The surface that this nanobody covered on the Enterobacterales antitermination protein was mostly helical, with hydrophobic and aromatic side chains set among acidic residues and arginines, and with loops completing the site.

Target sequence: MHDMYEVLDRWGAWAAADNSGVDWQPIAAGFKGLLPHGKKIRLQCDDDEGIMIDGCVARLYKYKPDEYELIIAHFVIGISLRSIAKRRRCSDGTIRKQLQTALGFINGVMYMLK

Starting nanobody: QVQLVESGGGLVQPGGSLRLSCAASGFTLSDYIMIWVRQAPGKGPEWIAYIGRTIIEIRDDSTKGRFTISRDNAKNTLYLQMTSLKPEDTALYYCARVDRVRIGSLYRGPGTQVTVSS

Predicted structure:
């Protein structure tokens, strides 16, 4: 079993970088350029894996829109799980369970596509 | 056709307030994750506010309680309320919609200039 958190972390860094061909005016350097200087450098997945995971995450939206938002907010934008729990007025444990549900869904879709 | 048009910028004195608007057409704002981004001259872009289905977040390391994001679904319009403005807040401000197919892609408007100067 691979670490899906690390998989999504690499994908999130890739998604935040300016590597899209779809939008005429993508945010420059993606969301990565918006982080405070001196933060840990995030490794990125390659383009083939990134495009595949984009599709898996997009599928999550239809079935679990709150978990979809959790993935985007945390891995792409960089909002902490604690802050998300605070905004949703739920426990850190509830957010971690939702995260595991989302990661399991994405892992399942990825397995079926590979 | 997806379109975002920002307004409400201008020249203000330090300590002043502005309310920026982002009028959306071609899609329903409440169905998408929306962000405010700013870009000062010679600097990279900086996300400053996020609003989604269940999460509203202001980036507190640079705006520290001075900004508020909201939307009016009936008008399909996103807002950024800014108070206690500082010269460091001088930038082009634009709203952006996070795409659902290519997640890292954004639809953005042309932006509205905010200049904070005495």
């Amino acid at each position: 079993m691979h670490d899906m958190y690390e998989v999504l972390d690499r994908w999130g860094a890739w998604a935040a970088a300016d590597n899209s061909g779809v939008d005429w005016q993508p945010i420059a350097a993606g969301f990565k350029g918006l982080l405070p200087h001196g933060k840990k450098i995030r490794l990125q997945c390659d383009d083939d894996e990134g495009i595949m995971i984009d599709g898996c995450v997009a599928r999550l939206y239809k079935y679990k829109p709150d978990e979809y938002e959790l993935i985007i907010a945390h891995f792409v934008i960089g909002i902490s799980l604690r802050s998300i729990a605070k905004r949703r007025r739920c426990s850190d444990g509830t957010i971690r369970k939702q995260l595991q549900t989302a990661l399991g869904f994405i892992n399942g879709v990825m397995y079926m596509l590979k | 056709q997806v379109q975002l048009v920002e307004s409400g910028g201008g020249l203000v004195q330090p300590g002043g307030s502005l309310r920026l608007s982002c009028a959306a057409s071609g899609f329903t704002l409440s169905d998408y994750i929306m962000i405010w981004v700013r870009q000062a001259p010679g600097k990279g872009p900086e996300w400053i506010a996020y609003i989604g289905r269940t999460i509203i977040e202001i980036r507190d390391d640079s705006t520290k309680g001075r900004f508020t994001i909201s939307r009016d679904n009936a008008k399909n319009t996103l807002y950024l309320q800014m108070t206690s403005l500082k010269p460091e807040d001088t930038a082009l401000y634009y709203c952006a919609r996070v795409d659902r197919v290519r997640i890292g892609s954004l639809y953005r408007g042309p932006g509205t200039q905010v200049t904070v100067s005495s």

All structures and outcomes here were predicted by computation, and none was measured experimentally. Numbering is sequential along each chain, not by an antibody scheme. Each round mutated the incumbent, the best design so far.

Round 1 made R53Y, T54D and I56S in CDR2. Arg53 had touched target Pro65 and paired with Asp66, Thr54 had hydrogen-bonded to target Glu69 and Arg88, and the Ile56 backbone to Arg87. Together the mutations increased predicted affinity and were carried forward. Tyr53 lay against target Tyr61, Pro65, Tyr68 and Glu69, Asp54 formed a salt bridge with Arg88, and Ser56 kept the backbone bond. These gains plausibly outweighed repulsion between binder Asp54 and target Glu69.

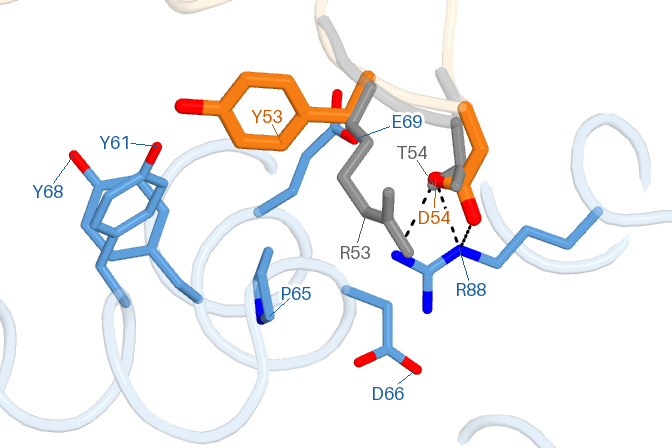
T54D and R53Y with target Tyr61, Tyr68, Glu69 and Arg88; old side chains are gray, new ones orange and target residues blue. Here and below, any dashes link polar atoms that lie close in one sampled model; a bond that most other predictions lack is treated as absent in the text.

Round 2 tried I103D in CDR3, where isoleucine had packed against target Trp11, Asp54, Tyr68 and Ile72. Predicted association was disfavored relative to the incumbent. The binder shifted, Asp103 only grazed target Trp24, and binder Arg100 lost its hydrogen bond to target Tyr61. A carboxylate probably suited neither the nonpolar surroundings nor the target's aspartate.

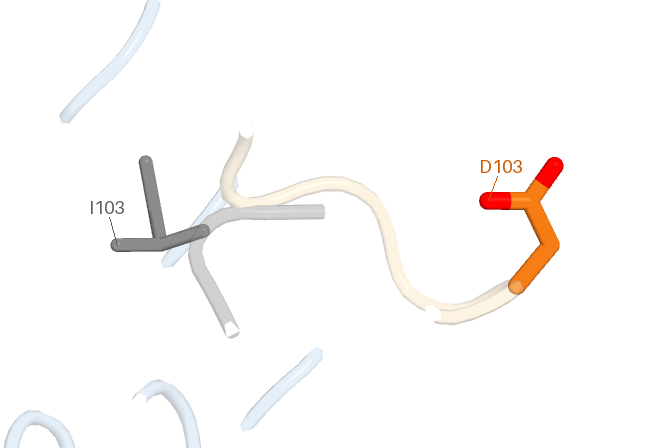
I103D, with the old binder overlaid on the new pose.

Round 3 combined I35W, Y50R and I55N. Ile35 had brushed target Phe31 and Leu34; Tyr50 had hydrogen-bonded to Glu69 and covered Ala73, Ile77 and Ile79; Ile55 had touched target Glu69, Ile84 and Arg87. Predicted binding was greatly reduced. No reliable pose emerged, though polar replacements may have spoiled the hydrophobic packing.

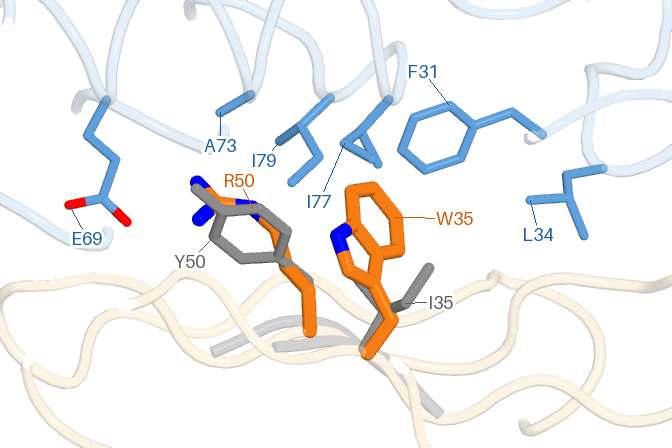
Y50R and I35W overlaid on the earlier pose, with target Phe31, Leu34, Glu69 and Ile77.

Round 4 made the reversion Y53R, replacing the ring that touched target Tyr61, Pro65, Tyr68 and Glu69. Modeling suggested that the binder lost affinity. Arginine regained the salt bridge to target Asp66 but packed only against Pro65, so broad aromatic contact seemed worth more here than a charge pair.

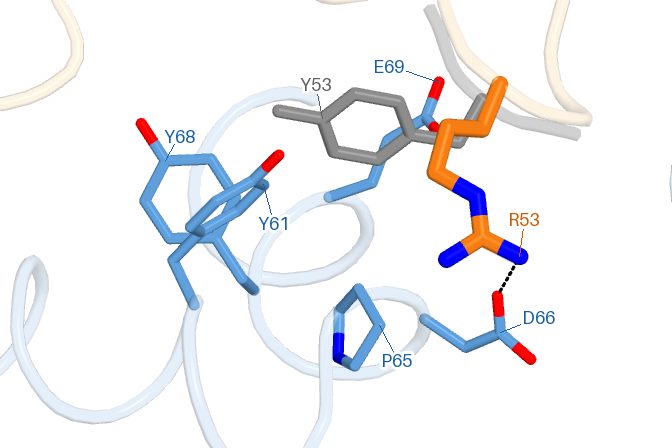
Y53R with target Tyr61, Pro65, Asp66, Tyr68 and Glu69.

Round 5 paired I33Y with R59K. Ile33 had rested on target Glu69 and Ile72, while Arg59 had hydrogen-bonded to the target's Leu34 backbone. The pair sharply decreased predicted affinity. Tyr33 added contact with target Tyr68, but binder Tyr50 and Tyr53 lost some packing, and Lys59 found no stable partner. Crowding or the missing bond could have been responsible.

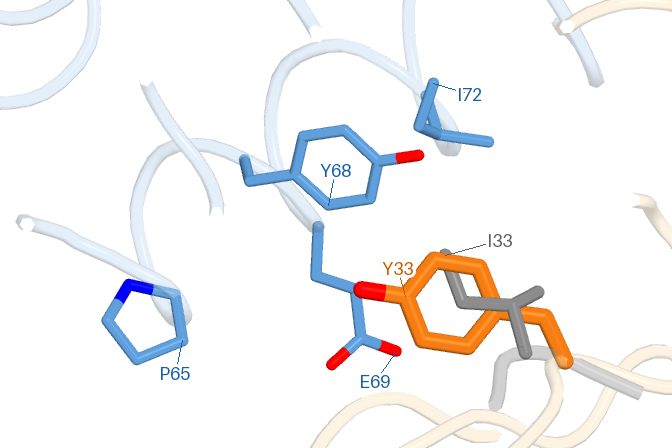
I33Y with target Pro65, Tyr68, Glu69 and Ile72.

Round 6 introduced R100Y, where arginine had both leaned on and hydrogen-bonded to target Tyr61. Computed association was strongly disfavored relative to the incumbent. Tyrosine kept the packing without the bond, suggesting that arginine's polar tip mattered.

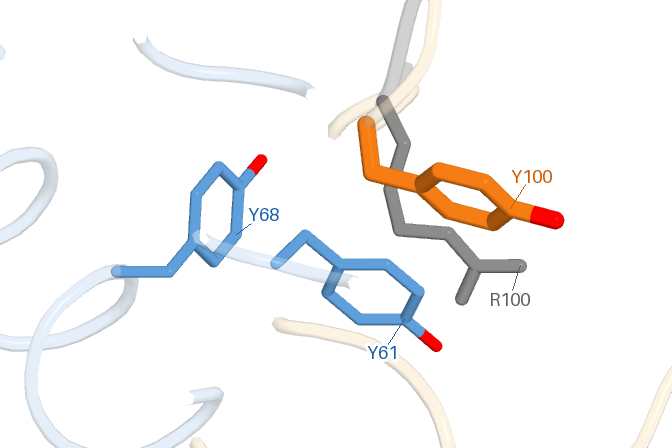
R100Y with target Tyr61 and Tyr68.

Round 7 combined I55L, D99P and R100Y. Ile55 had contacted target Glu69, Ile84 and Arg87, Asp99 had skimmed Tyr68, and Arg100 had bonded to Tyr61. Predicted binding fell steeply, with no dependable pose. R100Y had been costly alone, so the effects of its companions remained unclear.

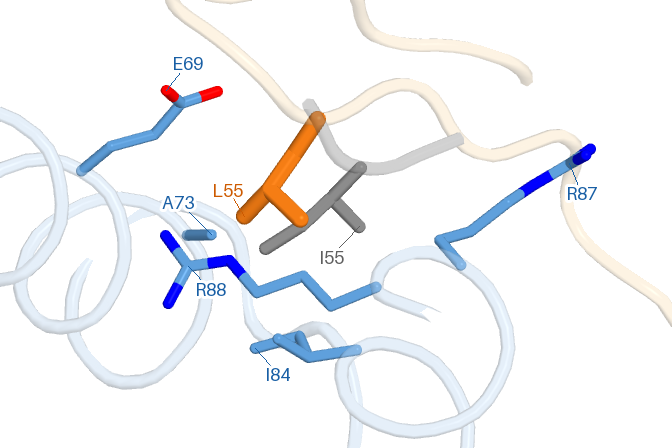
I55L with target Glu69, Ile84, Arg87 and Arg88.

Round 8 tried G52S and R100L. Gly52 had lightly touched target Glu69, and Arg100 had engaged target Tyr61. Modeling suggested a large loss of affinity. The binder could not be placed reliably, but leucine's inability to form the side-chain hydrogen bond was a plausible contributor.

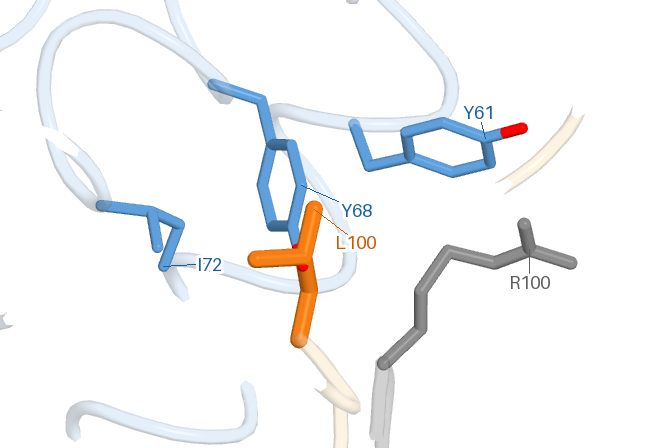
R100L overlaid on the earlier pose, with target Tyr61, Tyr68 and Ile72.

Round 9 made I55P and I103V, at isoleucines that had packed around target Ile84 and Trp11, respectively. The mutations greatly decreased predicted affinity and left the pose uncertain. Proline may have distorted CDR2, and the shorter valine may have underfilled its site.

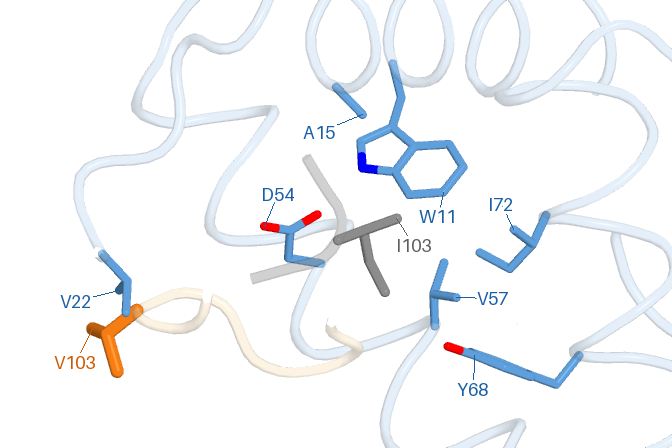
I103V overlaid on the earlier pose, with target Trp11, Asp54, Tyr68 and Ile72.

Round 10 joined Y53N to R59F. Tyr53 had spanned target Tyr61, Pro65, Tyr68 and Glu69, and Arg59 had bonded to the Leu34 backbone. Predicted association was heavily disfavored. Asn53 kept only its backbone bond to target Glu69, while Phe59 reached target Pro36, Ile77 and Ile79. The new packing apparently could not replace what was lost.

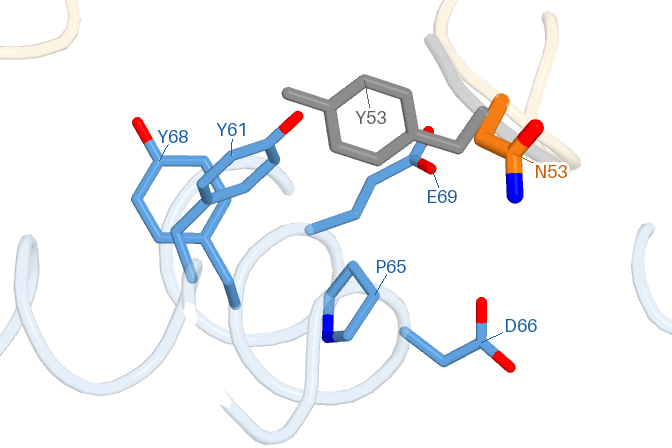
Y53N with target Tyr61, Pro65, Tyr68 and Glu69.

Round 11 combined E57I, R100G and I103E. Glu57 had touched target Ile79 and paired with Arg87, Arg100 had bonded to Tyr61, and Ile103 had sat beside target Trp11 and Asp54. Computed binding was much reduced, without a trustworthy pose. Losing Arg100 and placing an acid at 103 probably repeated earlier penalties.

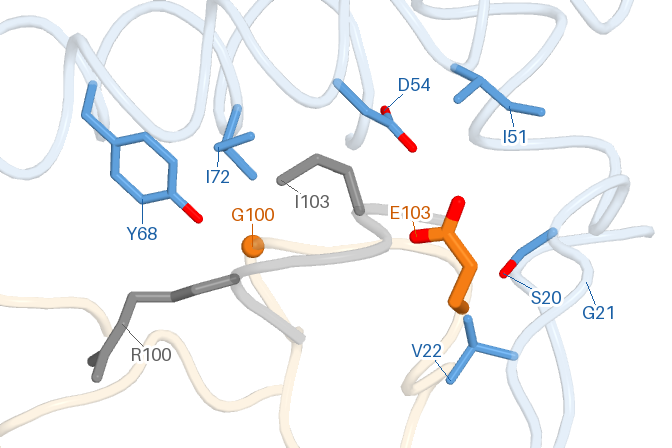
I103E and R100G overlaid on the earlier pose, with target Asp54, Tyr68 and Ile72.

Round 12 tried I35Y and L106M. Ile35 had grazed target Phe31 and Leu34; Leu106 had lain along target Ala29, Gly30 and Phe31, with a backbone bond to Ala29. Modeling suggested that the binder lost considerable affinity. No settled pose explained why, although, as in round 3, a ring at 35 may have been too bulky.

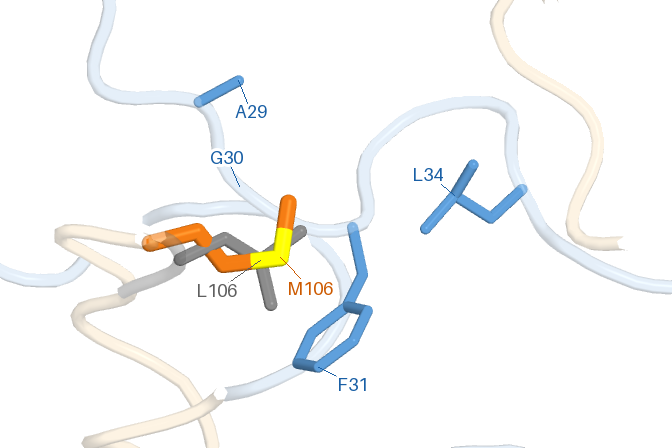
L106M overlaid on the earlier pose, with target Ala29, Gly30, Phe31 and Leu34.

Round 13 introduced E57Y, replacing the glutamate that touched target Ile79 and formed a salt bridge with Arg87. The mutation increased predicted affinity and was carried forward. Tyr57 packed across target Ile79, Ser83 and Arg87, and binder Ser56 gained a hydrogen bond to Arg87. As at 53, a broad ring appeared more valuable than a charge pair.

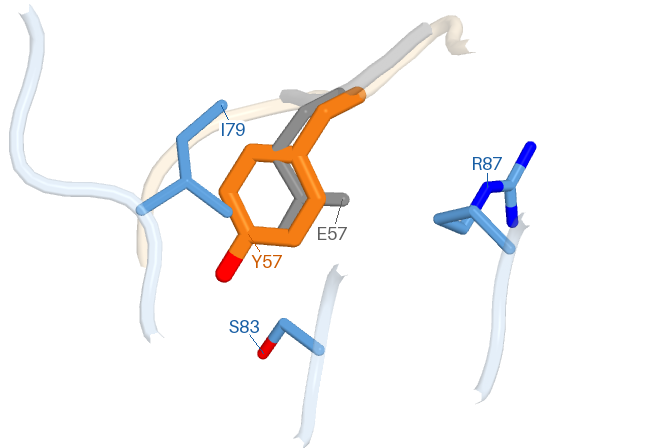
E57Y with target Ile79, Ser83 and Arg87.

Round 14 paired V98L with I103Q. Val98 had brushed target Phe31 and Ile72, and Ile103 had packed against target Trp11, Asp54, Tyr68 and Ile72. Predicted association was favored, making this variant the incumbent. Leu98 only skimmed target Ile72 and Ile77. Gln103 kept isoleucine's partners, added target Val57, and hydrogen-bonded to the target's Tyr68 and Asp54 backbone. The neutral amide probably satisfied polar groups while preserving packing, though neither mutation was tested alone.

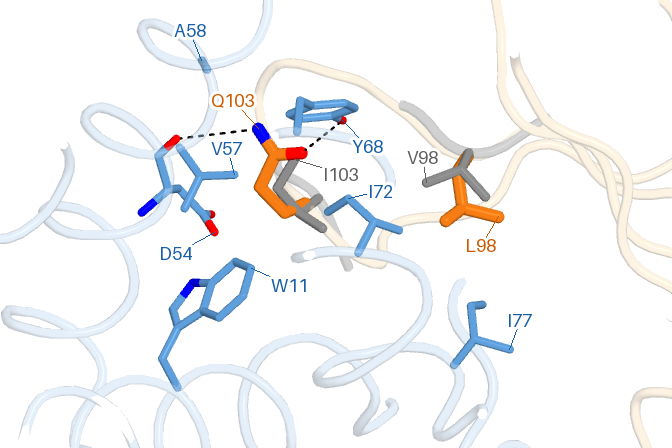
I103Q and V98L with target Trp11, Asp54, Val57, Tyr68 and Ile72.

Round 15 made R100G, Q103I and L106A. Arg100 had contacted target Tyr61 and Tyr68, Gln103 had bonded to target Asp54 and Tyr68, and Leu106 had rested on Phe31. Predicted binding was sharply reduced. The binder moved, leaving Gly100 grazing target Tyr68, Ile103 grazing Trp24, and Ala106 without lasting contact. CDR3 had seemingly lost its anchors.

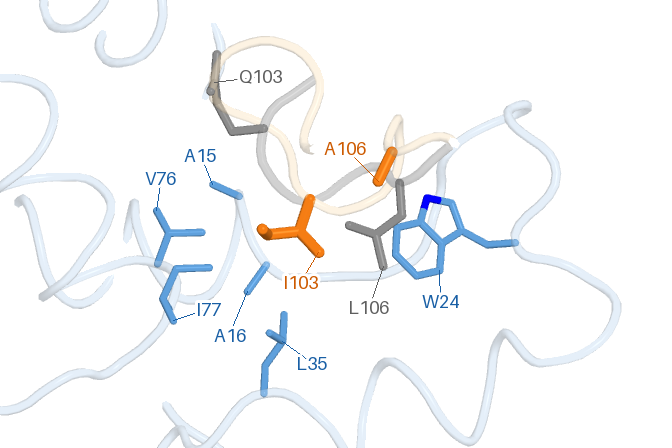
Q103I and L106A, with the old binder overlaid on the new pose, near target Trp24, Leu35 and Ile77.

Round 16 combined I55S, R100S and Q103I. Ile55 had packed against target Glu69, Ile84, Arg87 and Arg88, while Arg100 and Gln103 had bonded to target Tyr61, Asp54 and Tyr68. Modeling suggested a large drop in affinity and gave no clear pose. Removing packing and hydrogen-bonding groups together may have loosened both loops.

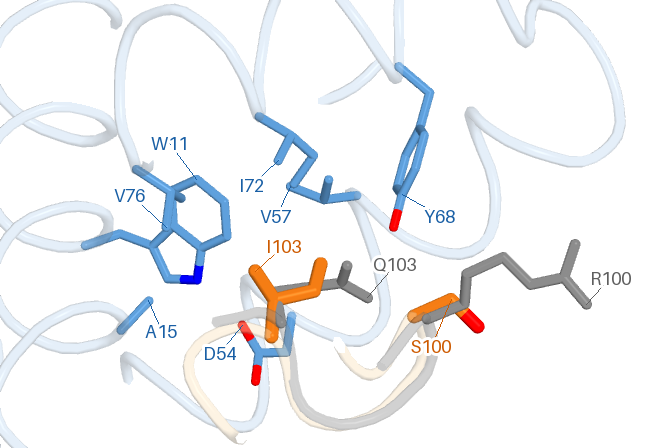
Q103I and R100S with target Trp11, Asp54, Tyr68 and Ile72.

The best design came from round 14. It carried R53Y, T54D, I56S, E57Y, V98L and I103Q, had a confidently modeled interface, and was predicted to bind far better than the start.

Final nanobody: QVQLVESGGGLVQPGGSLRLSCAASGFTLSDYIMIWVRQAPGKGPEWIAYIGYDISYIRDDSTKGRFTISRDNAKNTLYLQMTSLKPEDTALYYCARLDRVRQGSLYRGPGTQVTVSS

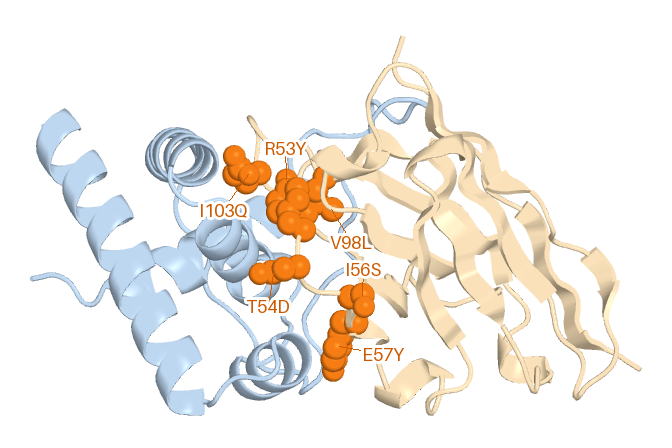
The final complex, with the target pale blue, the binder pale orange and the side chains that differ from the start as orange spheres.

Against this target, the predictions favored tyrosines at binder positions 53 and 57, even at the cost of salt bridges. In CDR3 they favored Arg100, bonding to target Tyr61, and an uncharged residue filling position 103, with glutamine alongside Leu98 faring best. Binder Tyr50, Ile55 and Leu106 supplied packing and Asp54 a salt bridge, though these were only changed in combination. The models argued against replacing Arg100 or putting an acid at 103 and, less conclusively, against replacing Arg59 or adding bulky rings at 33 and 35.